The target is an AA1-like domain-containing protein from Pleosporales, or possibly one domain of it: MYLTTAILTTTLLTTLTSATIILGHANYNDGHKDTAVWIQGQDACAYTYMGHDSPCAYNGGNFVASNTFHYRIVNCDNGQPFTLQNEDGSKNAEAVLNPIDDLVHCPGGYTMGQTWVF

The starting design is a 91-residue minibinder: SLYEMFKRRAKMIHDQKLEMHKHHLERAESPEMFEEVYDFFVKPVKKLFALLAKNAREAGVPEVVEEIERYKERALKKGKEIFEERKREAS

The predicted pose of the binder on its target:
């Protein structure tokens, strides 16, 4: 039944396209910082590791978020807003600078700092 | 294909969580923290792979769930090995 399949596909796609991705850092007591992404409103302490430099340098900017979707961060050159791509390479969003002063304190002795929102 | 998409995501989760786990264990300041770090690895790994499997079933490709479970099992096994090695280094 084509109708049943189409309904399920549409519902799944609609449900899975509504995530706000945060780009920031995990800050350690020795001064080390990990580049991190997480979903707004979810546990930042379970961040997705993106290396310790540019997010574009880690695995070509590719990551799977806590919603199980694959994204890619591109345009990490100076003076350009980062761009978040969907799995198929289409543009999801451009980053907006949105730092939050309050840090999130995590088990294991690190803190999460938000810098950009997609 | 959807099958290959879910398989690729499972591999990415496996690699990402293990790399993060290595970093957390490396930066833990004392052996007392190793158990907390390990628990913080295990719970998100189980949760994320369970969600991926659920999404694969809902998308109509339940046949990839076996691959997803294999990646989960490999991640948990490797994560335990890394944790045990870190404990030995500190003893």
């Amino acid at each position: 039944m084509y109708l049943t399949t189409a309904i399920l596909t549409t519902t799944l796609l609609t449900t899975l396209t509504s995530a706000t991705i945060i780009l920031g850092h995990a800050n350690y007591n020795d001064g080390h910082k990990d580049t991190a992404v997480w979903i707004q409103g979810q546990d930042a302490c379970a961040y997705t590791y993106m290396g310790h430099d540019s997010p574009c340098a880690y695995n070509g900017g590719n990551f799977v978020a806590s919603n199980t979707f694959h994204y890619r961060i591109v345009n990490c050159d100076n003076g350009q807003p980062f761009t978040l791509q969907n799995e198929d390479g289409s543009k999801n969003a451009e980053a907006v600078l949105n730092p939050i002063d309050d840090l999130v304190h995590c088990p294991g002795g690190y803190t999460m700092g938000q810098t950009w929102v997609f | 294909s959807l099958y290959e998409m879910f398989k690729r995501r499972a591999k990415m989760i496996h690699d990402q969580k293990l790399e993060m786990h290595k970093h957390h264990l490396e930066r833990a300041e004392s052996p007392e923290m190793f158990e907390e770090v390990y628990d913080f690895f295990v719970k998100p790994v189980k949760k994320l792979f369970a969600l991926l499997a659920k999404n694969a079933r809902e998308a109509g490709v339940p046949e990839v769930v076996e691959e997803i479970e294999r990646y989960k099992e490999r991640a948990l096994k490797k994560g335990k090995e890394i944790f045990e090695e870190r404990k030995r280094e500190a003893s």

The site combines target strands, carrying Y28, Y49, V64 and T68, with loops carrying Y47, E87 and P107. The binder's first helix, including positions 5 to 27, supplies most of the interface, and its second, including 33 to 55, the rest. All structures and outcomes are computational predictions rather than measurements. Changes always refer to the binder, whose starting design is the first lead.

The first trial, Q16Y/H24L, looks in silico like a large downgrade for binding. Binder Q16 hydrogen-bonds to the target's V64 backbone, whereas tyrosine only rests against T48 and V64. Leucine at 24 cannot make the histidine's hydrogen bonds to target Y28 and Y47. Either loss of polar pairing could contribute, and both changes are dropped.

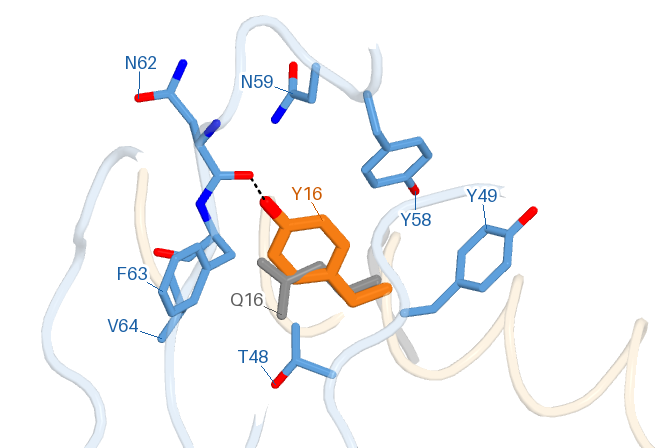
Q16Y near target T48, F63 and V64, with the old side chain gray, the new one orange and target residues blue. Only one of the repeated predictions is pictured each time, with dashes for its possible hydrogen bonds; only those that persist from model to model count as bonds in the text.

E19D/M20Q is predicted to make the binder hold more tightly. The shorter acid at 19 stays against target Y49 and adds a hydrogen bond to Y58. Glutamine at 20 replaces methionine's nonpolar contact with target Y47 by a hydrogen bond. Tyrosines offer polar partners as well as rings, which may explain why these changes suit them. Both enter the current lead.

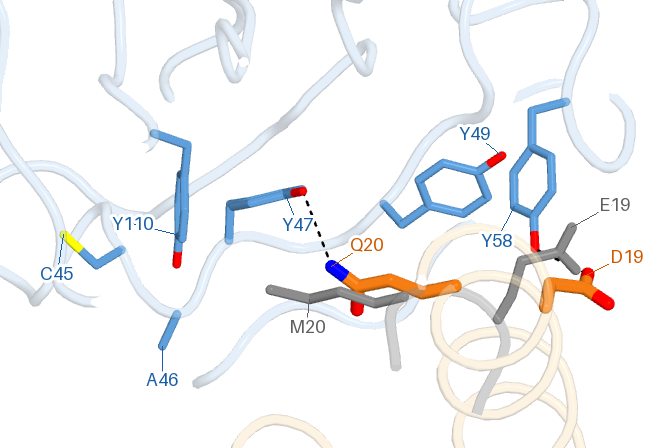
M20Q and E19D beside target Y47, Y49 and Y58.

Against the current lead, Q20N/L52F ranks far lower for predicted binding. Asparagine hydrogen-bonds to the target's Y47 backbone, while binder H23 shifts from target H32 to Y49. Phenylalanine at 52 meets target T68, as leucine did. The ring may be too bulky there, but the contacts offer no clear explanation.

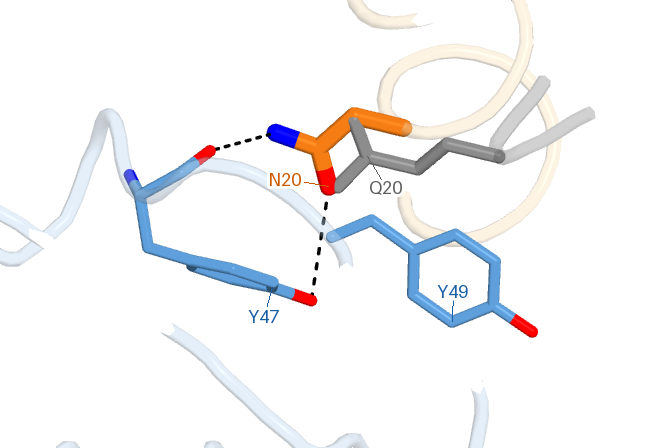
Q20N beside target Y47 and Y49.

The complex with M33E/P44D is modelled as tighter than the current lead. Neither position previously had a steady partner; now E33 touches target G108 and D44 touches A46. Binder K17 and Q20 also gain hydrogen bonds to the target's Y47 backbone. Removing a proline may let the second helix settle differently, although the two changes cannot be separated. Both are kept.

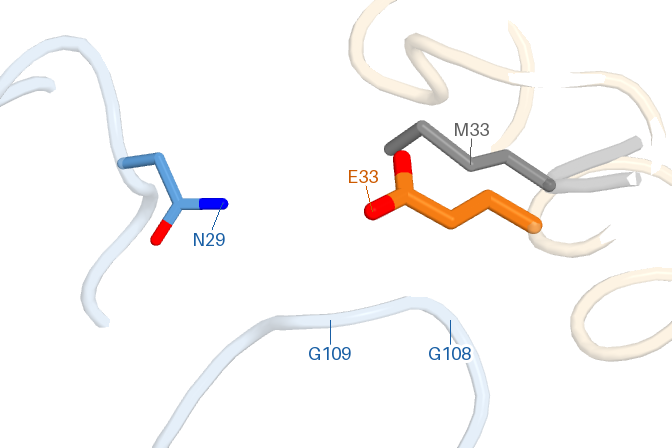
M33E near target N29, G108 and G109, with the old binder laid onto the new pose.

Given Q16N/H23R, binding is expected to improve. Asparagine at 16 leaves the target's V64 backbone and hydrogen-bonds instead to the Y49 backbone and to Y58. Histidine at 23 only grazed the target, whereas the longer, positively charged arginine lies along Y49 and forms a salt bridge with D34. That charge pairing is a plausible source of the gain, and both changes join the current lead.

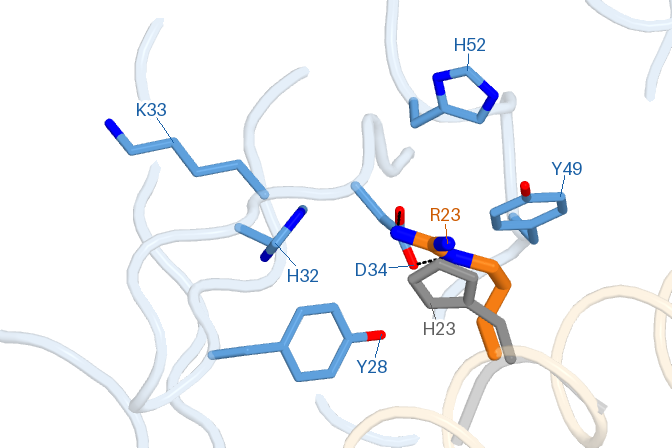
H23R among target Y28, H32, D34 and Y49.

R9H/Q20S reads as making little difference to predicted binding. Histidine at 9 preserves the hydrogen bond to the target's T68 backbone and replaces the salt bridge to E87 with a hydrogen bond. Serine at 20 loses target Y47 but still touches Y49. Neither original side chain appears indispensable, though the current lead retains both.

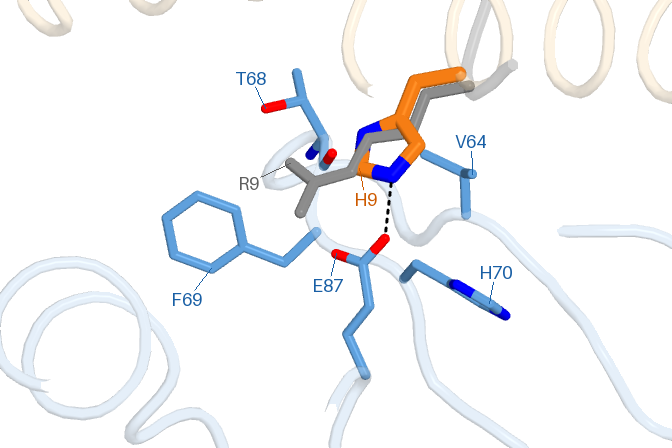
R9H beside target V64, T68, H70 and E87.

In silico, D19M/R27Y looks about even with the current lead. Methionine lies against target Y49 and Y58 without the aspartate's hydrogen bond. Tyrosine at 27 covers target Y28, D30 and H32, as arginine did, but loses the D30 salt bridge and H32 hydrogen bond. Surface contact may be enough at these positions. Neither change is adopted.

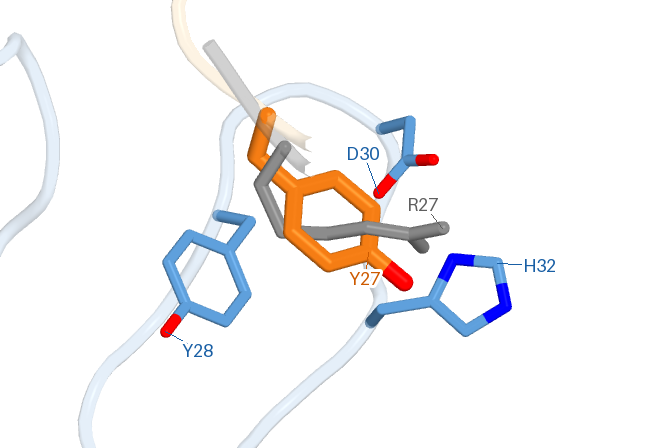
R27Y against target Y28, D30 and H32.

E36D/L51A should leave the binder holding about as before, according to the prediction. The shorter aspartate still meets target P107 but no longer hydrogen-bonds to the G108 backbone. Alanine at 51 gives up target N67 and scarcely reaches T68. These second-helix contacts seem to contribute little, and the current lead stands.

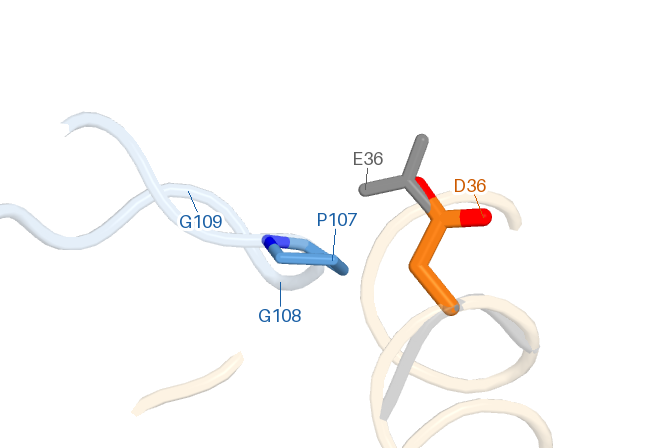
E36D beside target P107, G108 and G109.

The Q20V/H24F variant falls far below the current lead in computed binding. Valine loses the hydrogen bond to the target's Y47 backbone. Phenylalanine stays among target Y28, Y47 and Y110 but cannot make the histidine's hydrogen bonds to the latter two. Since serine at 20 was tolerated without its hydrogen bond, the cost may lie in the larger ring, in valine's branched shape, or in losing both polar groups together.

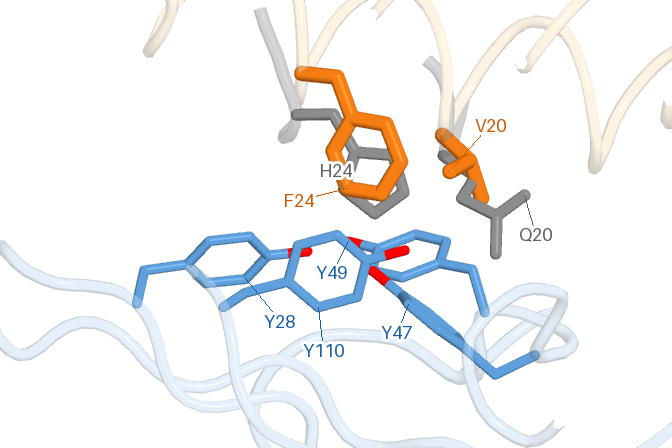
H24F and Q20V among target Y28, Y47, Y49 and Y110.

With E33Q/L51M, the complex is predicted to be about as tight as the current lead. Glutamine touches target G108 as glutamate did, and methionine reproduces leucine's contacts with N67 and T68. The charge at 33 therefore seems unnecessary, and position 51 again appears permissive. Neither change is carried forward.

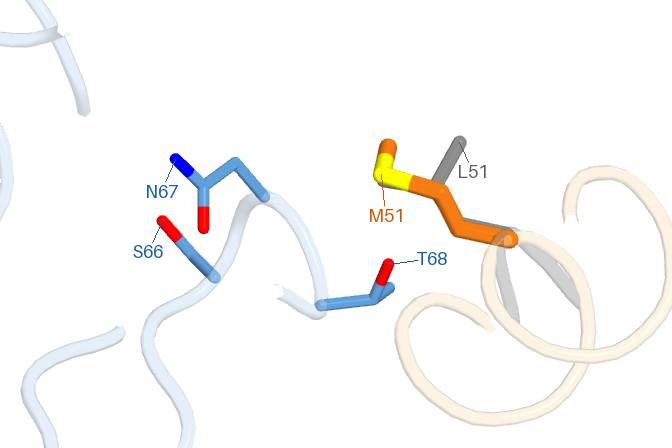
L51M beside target S66, N67 and T68.

For N16Q/R27Y, expected binding is essentially unaltered. Glutamine leaves target Y49 and Y58 and returns to the V64 backbone, while tyrosine at 27 again keeps contact but loses arginine's polar bonds. R27Y has now appeared in two neutral trials, so the two amides at 16 seem interchangeable. This points indirectly to H23R as the source of the earlier gain. The current lead is unchanged.

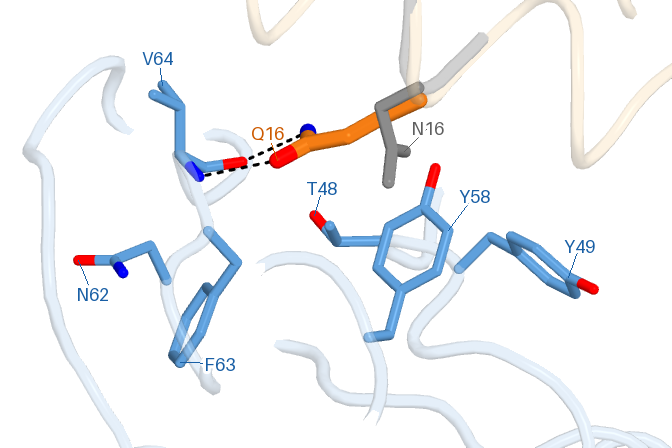
N16Q among target T48, Y49, Y58, F63 and V64.

N16D/K17F amounts to a large predicted loss for binding. Aspartate abandons target Y49 and Y58 for a hydrogen bond to N59, and phenylalanine finds no steady partner where lysine bonded to the Y47 backbone. Binder R23 also loses its salt bridge to target D34. Trading two hydrogen-bond donors for an acid and a ring may unsettle this whole stretch of helix.

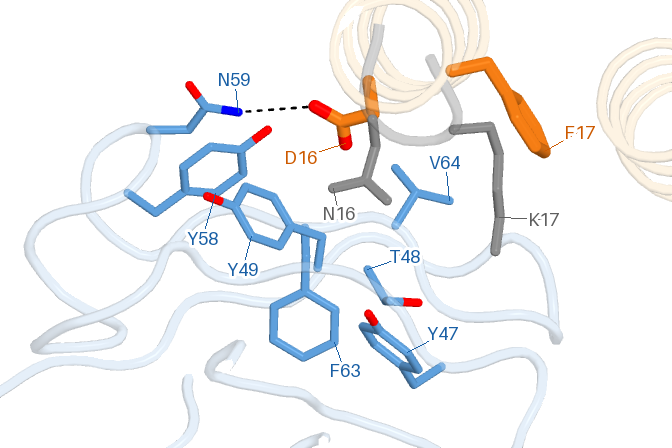
N16D and K17F near target Y47, Y49, Y58 and N59.

Checked in silico, R23H/E36Y looks like a downgrade for binding. Histidine hydrogen-bonds to target Y49 but forfeits the D34 salt bridge. Tyrosine at 36 rests on target P107 and G108 without the backbone hydrogen bond. E36D gave up that same bond with no evident cost, so losing arginine is the likelier cause, although the tyrosine's bulk may contribute.

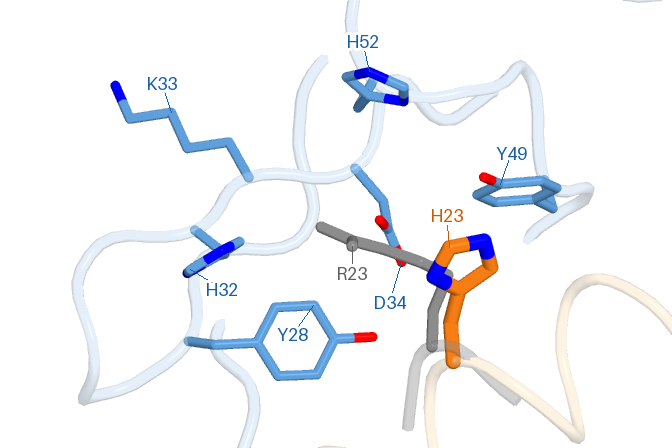
R23H near target H32, D34 and Y49.

D15Y/L52W is predicted to loosen the binder's hold. Position 15 only brushes target Y58 with either side chain. Tryptophan at 52 still meets target T68, but binder L51 loses contact with N67 and binder M5 with E87. This is the second losing trial with an aromatic at 52, which suggests crowding, though neither tests that position alone.

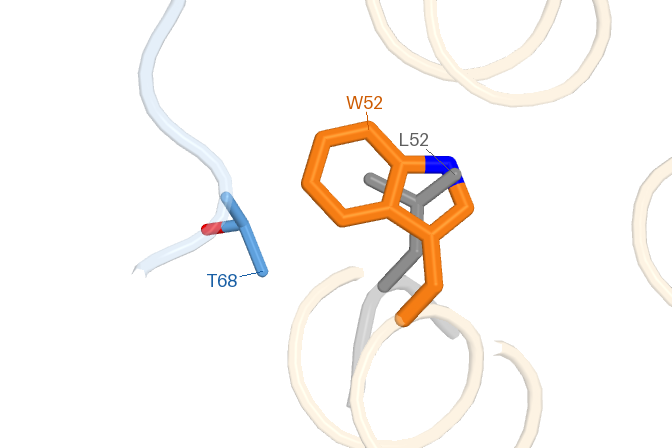
L52W against target T68.

The R8K/N16S variant ranks about level with the current lead for predicted binding. Lysine loses the salt bridge to target E87 and only skims H70, while serine touches Y58 without asparagine's hydrogen bonds. Those bonds appear dispensable, so position 16 may depend more on a modest, uncharged side chain than on a particular partner. Neither change is kept.

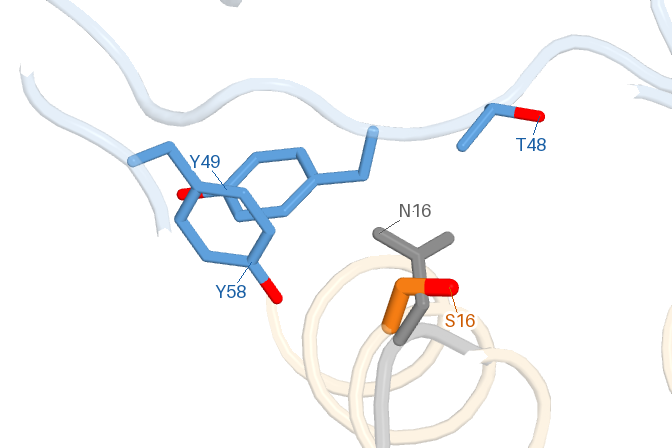
N16S near target T48, Y49 and Y58.

The H24L/N55L complex is modelled as binding about as tightly as the current lead. Leucine at 24 stays against target Y28 and Y110 without hydrogen bonds, and leucine at 55 exchanges a hydrogen bond to target T68 for contact with target L16. This tolerance makes Q16Y the stronger suspect in the first trial, although the surrounding sequence and the accompanying change differ. The current lead stays.

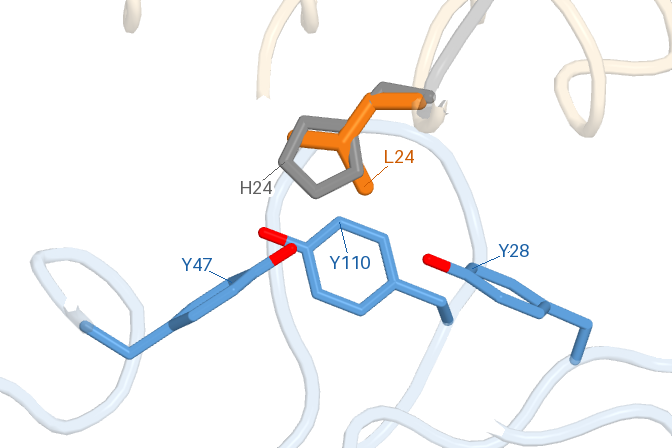
H24L among target Y28, Y47 and Y110.

The best design carries Q16N/E19D/M20Q/H23R/M33E/P44D and has a confidently predicted interface, with computed binding far better than the start: SLYEMFKRRAKMIHDNKLDQHKRHLERAESPEEFEEVYDFFVKDVKKLFALLAKNAREAGVPEVVEEIERYKERALKKGKEIFEERKREAS

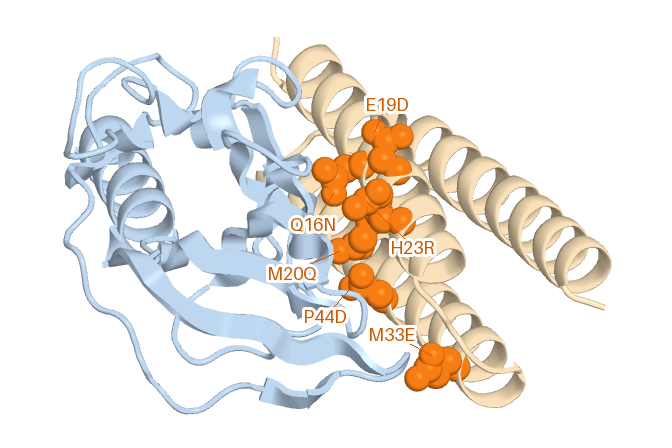
The final complex, with the target pale blue, the binder pale orange and side chains that differ from the start as orange spheres.

The predictions favor a first helix that presents polar side chains to the target's tyrosines and their backbone. The best-supported feature is arginine at binder position 23, paired with target D34. Position 16 suits glutamine, asparagine or serine, while lysine at 17 and glutamine at 20 engage the target's Y47 backbone, with serine tolerated at 20. Histidine at 24 fits among target Y28, Y47 and Y110, and leucine can substitute. Binder R9, M12 and I13 cover target V64, though the last two are untested.

On the second helix, the predictions favor E33 and D44, introduced together, and leucine at 52. Binder positions 8, 9, 19, 27, 33, 51 and 55 each accept at least one alternative. The changes to avoid are aromatics at 16, 17, 24 or 52, aspartate at 16, asparagine or valine at 20, and histidine at 23, with the caution that each was tested only alongside a second change.